Engineer: The target is the ATP synthase F1 complex delta/epsilon subunit N-terminal domain-containing protein from the Parcubacteria group.

Target sequence: MQRELKIVGNQTLTVIVRGRNVEYYNGKAKAVSSTNNKGVFDILPRHTHFISLIQNGITIHKTDASTQDIKFSNAILKVKDDIVEVYIGMERKK

Starting antibody Fv, numbered sequentially along each chain: VH: EVTLKESGPALVKPTQTLTLTCTFSGFSLSTSGIGVGWIRQPPGKALEWLANIYYNDSKDYNPSLKNRLTISKDTSKNQVVLTMTNMDPVDTATYYCARLDQFDFDVWGQGTMVTVSS VL: DIQMTQSPSSLSASVGDRVTITCLASEDILDIVAWYQQKPGKAPKLLIYAASNLQSGVPSRFSGSGSGTDYTLTISSLQPEDFATYYCQQGFGFPWTFGGGTKVEIK

Backbone model:
């Protein structure tokens, strides 16, 4: 099922995906989609702070209308001031 | 090797403004997701978080102290500065700066003791 | 503010003992918990992050567990260098807060 995203205005997100002392992604986006224990959700510019455990990766909706998926099993997502930070490796191998 | 070091006065009089400098090496505050925080510890008491500053100049302050604290950085000098106004004897503590990655502090400075006394 | 209630406030133990320290958060903090060790006159040292991840260079006798509001630091076999004060810290909500500390003393 293809979900329609309505993006309003010219504002963008900064998306950063990183582990402990390492960066996997840094770029601009119009939106980010992911999944938590309540279901699929979307991050748009001008949202308030929140933190969520997320599963199965993220989808980055780029400014050129393309998408990019970053796959992982679990991460912590933090949103503040139009910055989306995704922290992978919180569940490092034993 | 990552290191941080606090500098500033050891003695401050009540009502004065405290200025503390954290000088660090072995990492850059221009690295995305990295920050520096300040934590204090009164003698014989628990740790209290004060403020964070991040690579992108985002700042978080302890709400109970927000009107008294200012945090700033100079990325080119590898320094973070904390200013705390209207010092009182209850603010007597060891003050630490520490590197922030994610949601915790993985490398700490040695701390600097600040006594607030007449 | 999210309160971190740490227990016990102190304990006495012998070398080789299994030591368990608990931290109760006043609300769900989504495993965003760190544990620190502090020796007298020294800065805290990070032991555990994200509830259960061992920080690099920390001995494997230290472990973290728990979820939701209840979190635990365990020392499986206490060593002489482990006599210290231990703190939990939540990084989920502002202000970030620390537990009151658990002093581990030699019996």

Analyst: All structures and effects on binding here are computed, not measured.

Engineer: What comes of heavy-chain serine 32 to tyrosine, tyrosine 54 to leucine, serine 58 to arginine and glutamine 102 to glycine?

Analyst: The starting design has no reliable pose, so its contacts are unknown. The set is predicted to impair binding, with no dependable structure to explain why. The start remains the parent, our running best.

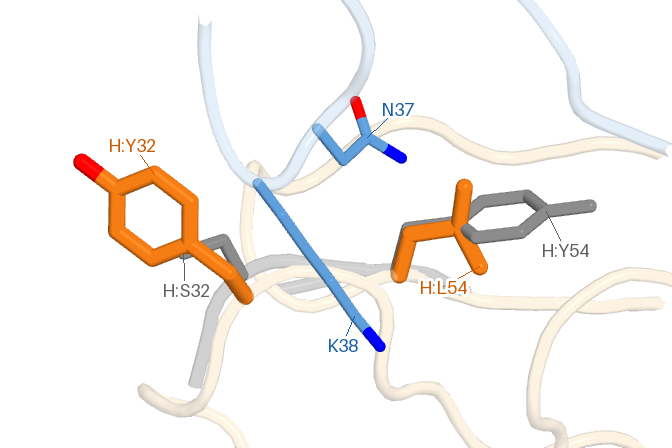
Heavy-chain serine 32 to tyrosine and tyrosine 54 to leucine, overlaid near target Asn37 and Lys38, with old side chains gray, new ones orange and target residues blue. The close-ups each come from a single predicted structure, whose polar contacts are dashed; the text follows the consensus of the predictions, so the two can differ.

Engineer: And heavy-chain glycine 33 to glutamate?

Analyst: Gly33 has no known partner. This is a predicted loss, and the pose stays too uncertain to suggest a cause.

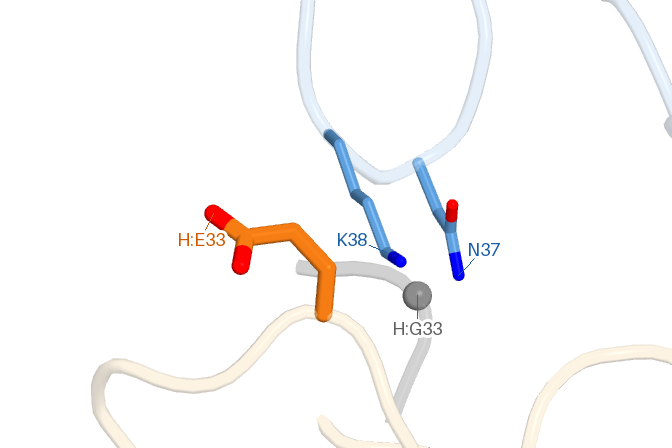
Heavy-chain glycine 33 to glutamate, overlaid near target Asn37 and Lys38.

Engineer: What about heavy-chain glutamine 102 to methionine?

Analyst: Gln102, in CDR-H3, cannot be placed against the target either. The replacement is predicted to improve binding and enters the parent. Met102 rests against target Tyr87, so a flexible nonpolar side chain probably helps seat the loop on that ring.

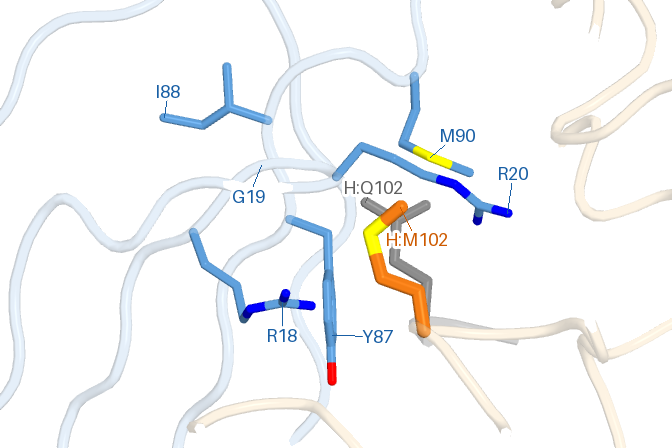
Heavy-chain glutamine 102 to methionine, with target Arg18, Arg20, Tyr87 and Met90.

Engineer: How does light-chain tyrosine 49 to asparagine fare?

Analyst: This framework tyrosine lies against target Arg20. The predicted loss is large, and the pose becomes uncertain. Asparagine probably cannot replace the broad face that a ring offers arginine.

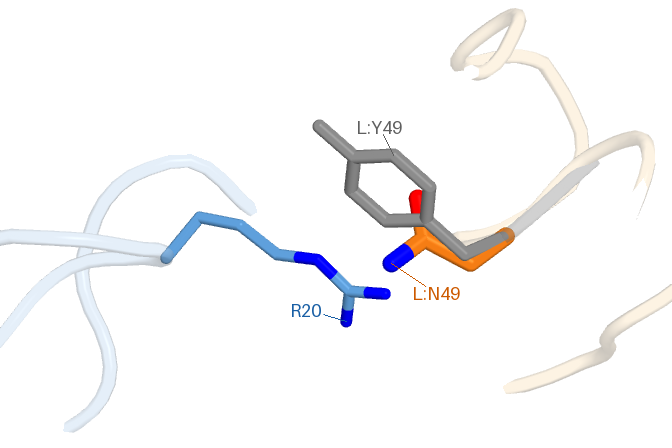
Light-chain tyrosine 49 to asparagine, overlaid near target Arg20.

Engineer: And heavy-chain aspartate 104 to glutamine?

Analyst: Asp104, in CDR-H3, forms a salt bridge with target Arg20. Glutamine is predicted to impair binding. No reliable pose remains, plausibly because a neutral amide cannot balance the arginine's charge.

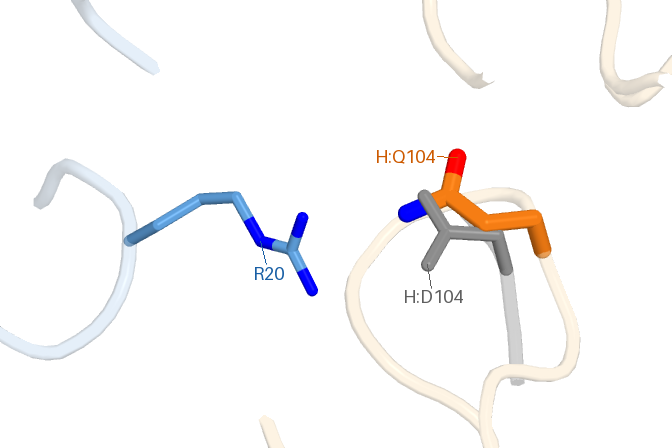
Heavy-chain aspartate 104 to glutamine, with target Arg20.

Engineer: What about heavy-chain tyrosine 54 to glutamine and lysine 59 to aspartate, with light-chain phenylalanine 92 to tryptophan?

Analyst: In CDR-H2, Tyr54 grazes target Lys78 and Lys59 grazes target Lys80. Phe92, in CDR-L3, meets target Ile51. Together the replacements bring a large predicted loss. With the pose unresolved, none can be singled out.

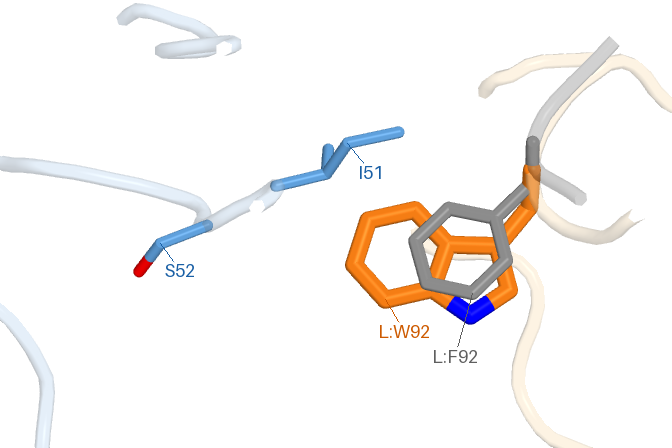
Light-chain phenylalanine 92 to tryptophan, with target Ile51 and Ser52.

Engineer: The next trial combines heavy-chain arginine 99 to glycine and aspartate 101 to proline with light-chain aspartate 31 to isoleucine. What happens?

Analyst: Heavy-chain Arg99 has no lasting contact, while Asp101 forms salt bridges with target Arg18 and Arg20. Light-chain Asp31 pairs with target Arg92. The result is a large predicted gain, and all three carry forward. Those salt bridges disappear, but Pro101 lies against target Arg20 and Ile31 against target Leu53. A stiffer CDR-H3 or the new hydrophobic contact could be responsible, though the trial cannot separate them.

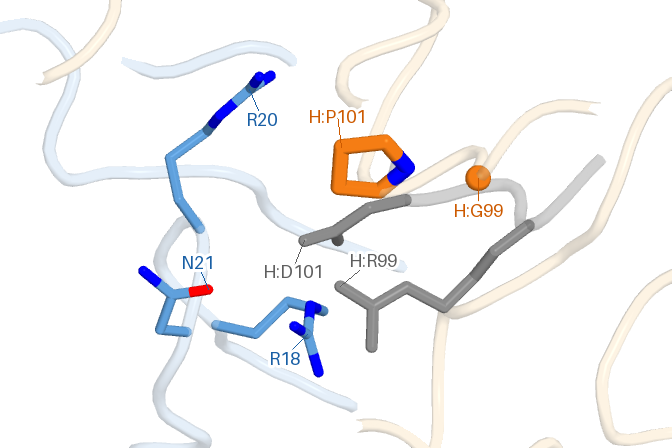
Heavy-chain aspartate 101 to proline and arginine 99 to glycine, with target Arg18, Arg20 and Asn21.

Engineer: What of light-chain isoleucine 31 to leucine, isoleucine 32 to phenylalanine, asparagine 53 to aspartate and glutamine 55 to methionine?

Analyst: The first three contact target Leu53, Ile76 and Met90, respectively, and Gln55 hydrogen-bonds to target Arg20. The set is predicted to impair binding severely, leaving no trustworthy pose. The hydrophobic patch may be selective about shape, but either polar position could also matter.

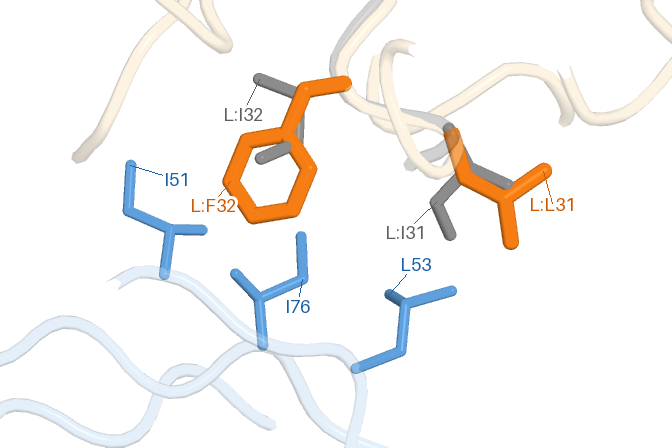
Light-chain isoleucine 32 to phenylalanine and isoleucine 31 to leucine, overlaid near target Ile51, Leu53 and Ile76.

Engineer: And heavy-chain serine 32 to threonine and aspartate 104 to arginine, with light-chain leucine 30 to glycine?

Analyst: Ser32, in CDR-H1, touches target Ile16 and hydrogen-bonds to target Glu23, Asn26 and, through backbone, Arg18. Asp104 pairs with target Arg20, and Leu30 meets target Leu53. A large predicted loss follows, without a dependable pose. Repulsion between the new arginine and target Arg20 is one likely contributor.

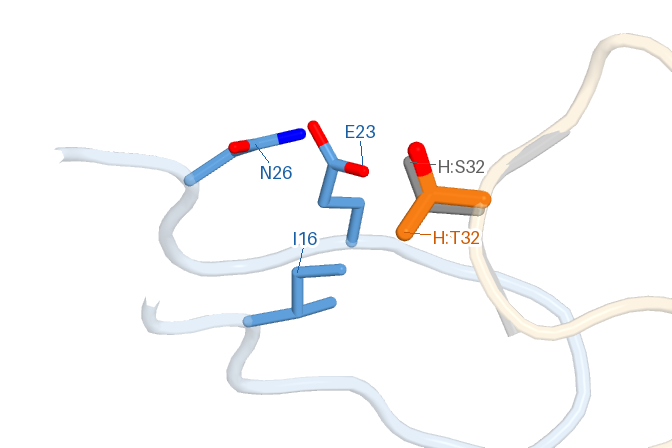
Heavy-chain serine 32 to threonine, overlaid near target Ile16, Glu23 and Asn26.

Engineer: How about heavy-chain glycine 33 to valine?

Analyst: Gly33 only brushes target Arg18, Glu85 and Tyr87. Predicted binding is essentially unchanged, so the parent stays. Val33 skims target Arg18 and Asn21. Heavy-chain Thr31 gains contacts with target Ile16, Arg18 and Glu23, while heavy-chain Ser32 loses its bond to that glutamate, suggesting an even trade.

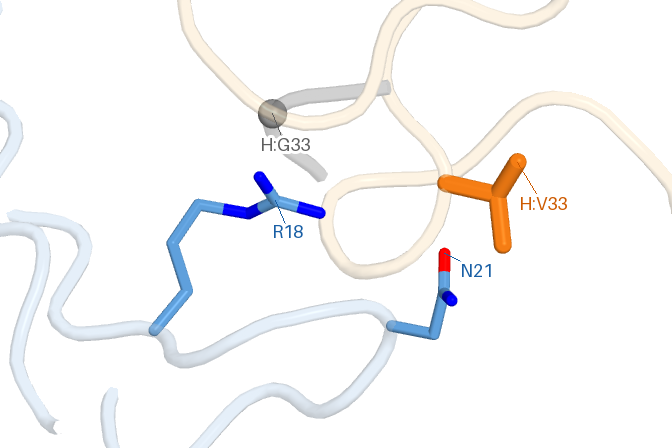
Heavy-chain glycine 33 to valine, overlaid near target Arg18 and Asn21.

Engineer: What follows from heavy-chain serine 58 to glutamine, with light-chain leucine 30 to tyrosine and phenylalanine 92 to methionine?

Analyst: Ser58 grazes target Lys80, while Leu30 and Phe92 cover target Leu53 and Ile51. The predicted loss is large. Tyr30 and Met92 still reach that patch, but the pose shifts and heavy-chain Phe103 leaves target Lys78 and Tyr87. Losing that aromatic packing may outweigh the new contacts.

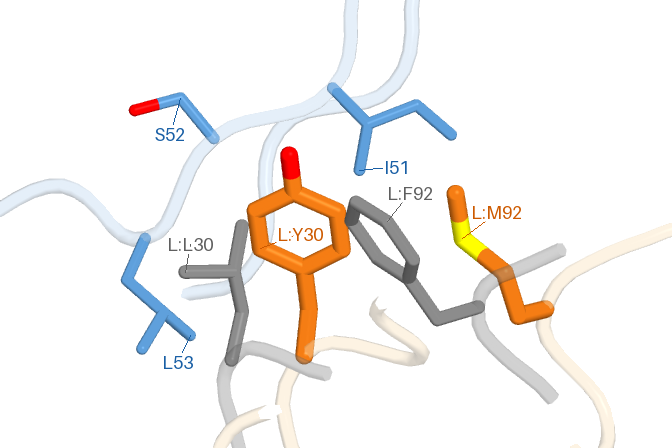
Light-chain leucine 30 to tyrosine and phenylalanine 92 to methionine, with target Ile51, Ser52 and Leu53.

Engineer: And heavy-chain threonine 31 to serine, serine 32 to tyrosine and isoleucine 34 to phenylalanine, with light-chain phenylalanine 92 to asparagine?

Analyst: Thr31 skims target Arg18 and Ile34 rests on it, Ser32 holds its hydrogen bonds, and Phe92 covers target Ile51. This trial is predicted to impair binding. Tyr32 and Phe34 meet target Glu23 and Asn21, but the serine's bonds vanish, Asn92 hardly reaches target Ile51, and heavy-chain Phe103 leaves target Lys78. Any of these could contribute.

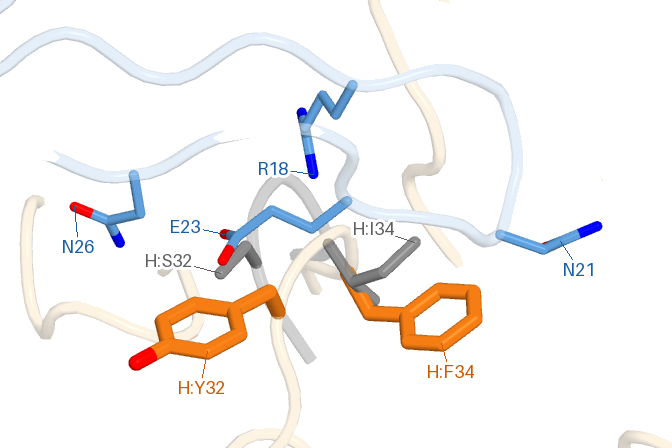
Heavy-chain serine 32 to tyrosine and isoleucine 34 to phenylalanine, overlaid near target Arg18, Asn21 and Glu23.

Engineer: What about heavy-chain tyrosine 55 to arginine, serine 58 to tyrosine and aspartate 106 to glycine?

Analyst: All have only glancing contacts: Tyr55 with target Ile16, Ile83 and Glu85, Ser58 with target Lys80, and Asp106 with target Arg20. The outcome is a large predicted loss. Arg55 gains a salt bridge to target Glu23, which loses its bond to heavy-chain Ser32, and Tyr58 hydrogen-bonds to target Lys80. The contacts do not explain a loss this size.

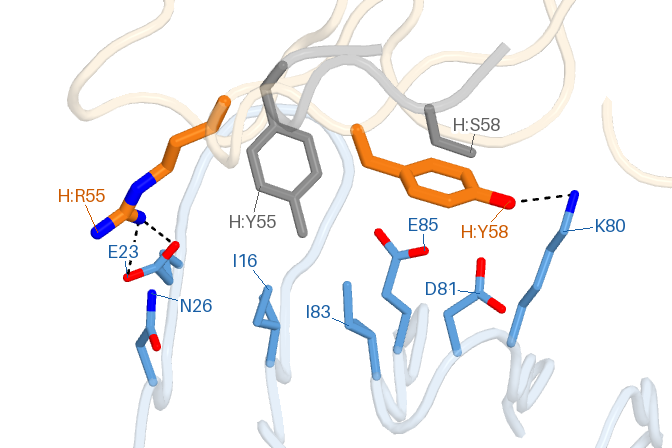
Heavy-chain serine 58 to tyrosine and tyrosine 55 to arginine, with target Ile16, Glu23, Lys80 and Glu85.

Engineer: And heavy-chain serine 32 to glycine, serine 58 to aspartate and proline 101 to leucine?

Analyst: Ser32 bonds to target Arg18, Glu23 and Asn26, Ser58 brushes target Lys80, and Pro101 meets target Arg20. It is a predicted loss, although Asp58 forms a salt bridge with target Lys80 and Leu101 reaches both arginines. Gly32 keeps only the backbone bond, and greater flexibility in both loops may add a cost.

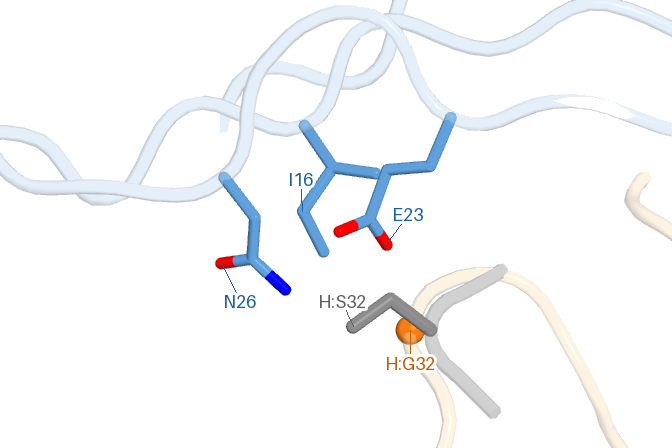
Heavy-chain serine 32 to glycine, with target Ile16, Glu23 and Asn26.

Engineer: What of heavy-chain serine 32 to leucine, proline 101 to asparagine and aspartate 104 to arginine, with light-chain serine 52 to aspartate?

Analyst: Ser32 has those same bonds, Pro101 and Asp104 engage target Arg20, and Ser52 skims target Lys93. These are predicted to impair binding greatly, and the pose is unresolved. Reversing the charge beside target Arg20 is again suspect, though not isolated.

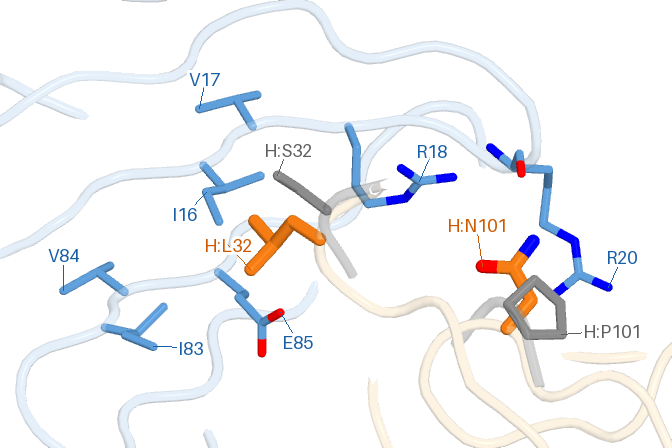
Heavy-chain serine 32 to leucine and proline 101 to asparagine, overlaid near target Ile16, Arg18 and Arg20.

Engineer: And heavy-chain glycine 33 to valine, glycine 35 to serine and glycine 99 to arginine, with light-chain phenylalanine 92 to tyrosine?

Analyst: Gly33 brushes target Arg18, Glu85 and Tyr87, the other glycines lack stable contacts, and Phe92 covers target Ile51. A predicted gain makes this the new parent. Val33 makes a backbone hydrogen bond to target Arg18 and nestles against target Arg18, Asn21, Val22 and Glu23. Tyr92 keeps target Ile51, and heavy-chain Tyr55 bonds to target Glu85. Valine alone makes no predicted difference, so its companions probably matter. Ser35 and Arg99 have no lasting target contact but might shape the loops.

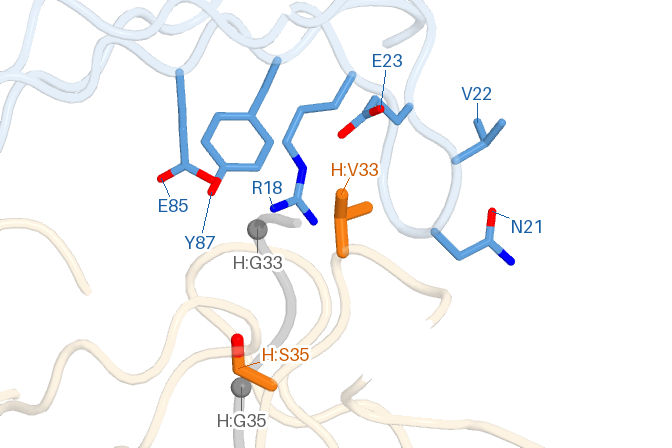
Heavy-chain glycine 33 to valine and glycine 35 to serine, with target Arg18, Asn21, Val22 and Glu23.

Engineer: How does heavy-chain aspartate 104 to asparagine fare?

Analyst: Asp104 still pairs with target Arg20. The predicted loss is large, with no reliable pose. Asparagine is nearly the same size, so charge is probably what counts, consistent with the glutamine and arginine trials.

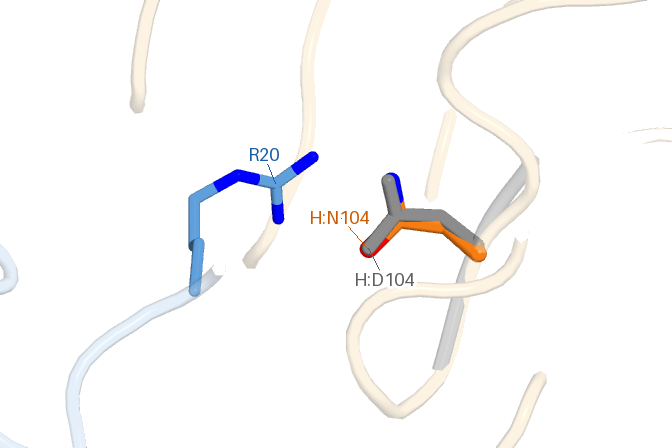
Heavy-chain aspartate 104 to asparagine, overlaid near target Arg20.

Engineer: What about heavy-chain serine 58 to glycine and proline 101 to aspartate, with light-chain valine 33 to leucine and phenylalanine 94 to glutamate?

Analyst: Ser58 now hydrogen-bonds to target Lys80, and Pro101 contacts target Arg18 and Arg20. Neither light-chain residue has a stable contact. The set is predicted to impair binding. Asp101 forms salt bridges with both arginines and Glu94 with target Lys80, but heavy-chain Val33 loses its backbone bond and its hold on target Asn21 and Val22. That fit may be worth more than the added charge pairs.

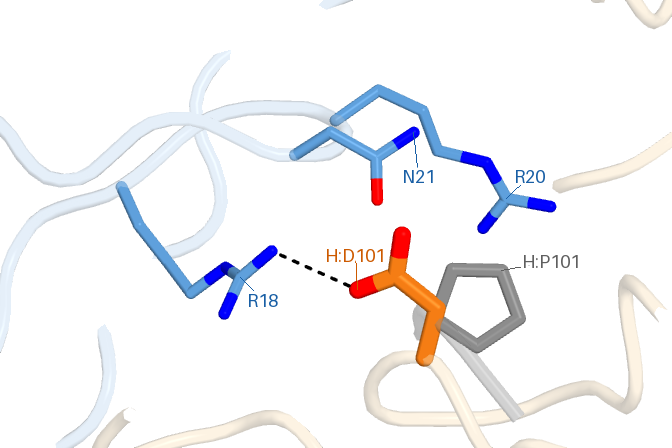
Heavy-chain proline 101 to aspartate, with target Arg18, Arg20 and Asn21.

Engineer: Which design comes out best overall?

Analyst: The current parent, a large predicted gain over the start, with a confidently modelled interface. It carries heavy-chain Val33, Ser35, Pro101 and Met102 and light-chain Ile31 and Tyr92, with heavy-chain Arg99 restored.

Its sequence: VH: EVTLKESGPALVKPTQTLTLTCTFSGFSLSTSVISVGWIRQPPGKALEWLANIYYNDSKDYNPSLKNRLTISKDTSKNQVVLTMTNMDPVDTATYYCARLPMFDFDVWGQGTMVTVSS VL: DIQMTQSPSSLSASVGDRVTITCLASEDILIIVAWYQQKPGKAPKLLIYAASNLQSGVPSRFSGSGSGTDYTLTISSLQPEDFATYYCQQGYGFPWTFGGGTKVEIK

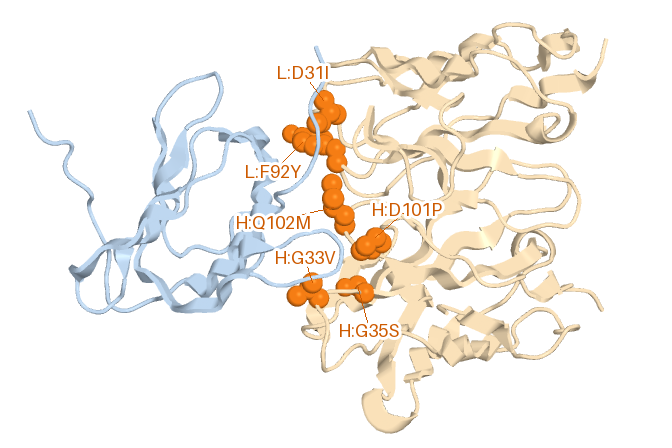
The whole final complex, with the target pale blue, the binder pale orange and side chains that differ from the start as orange spheres.

Engineer: What does this target want from a binder?

Analyst: The predictions favor surrounding target Arg20 with a negative charge, heavy-chain Asp104, and an aromatic ring, light-chain Tyr49. They also favor nonpolar heavy-chain Met102 against target Tyr87 and Met90. Single replacements support all three.

The rest is inferred from contacts and combined replacements. Heavy-chain Phe103 supplies a ring for target Ile76, Lys78 and Tyr87, while compact heavy-chain Val33 and Pro101 fit the stretch from target Arg18 to Glu23. Light-chain Leu30, Ile31, Ile32 and Tyr92 give hydrophobic cover to target Ile51, Leu53 and Ile76. Polar CDR-H2 residues meet target Lys80 and Glu85.

The predictions argue against neutralizing or reversing heavy-chain Asp104 and against removing the ring of light-chain Tyr49. Every set replacing heavy-chain Ser32 is also a predicted loss. Extra salt bridges are no guarantee, since the modelled gains go with close packing while the bridge from heavy-chain Asp104 to target Arg20 stays intact.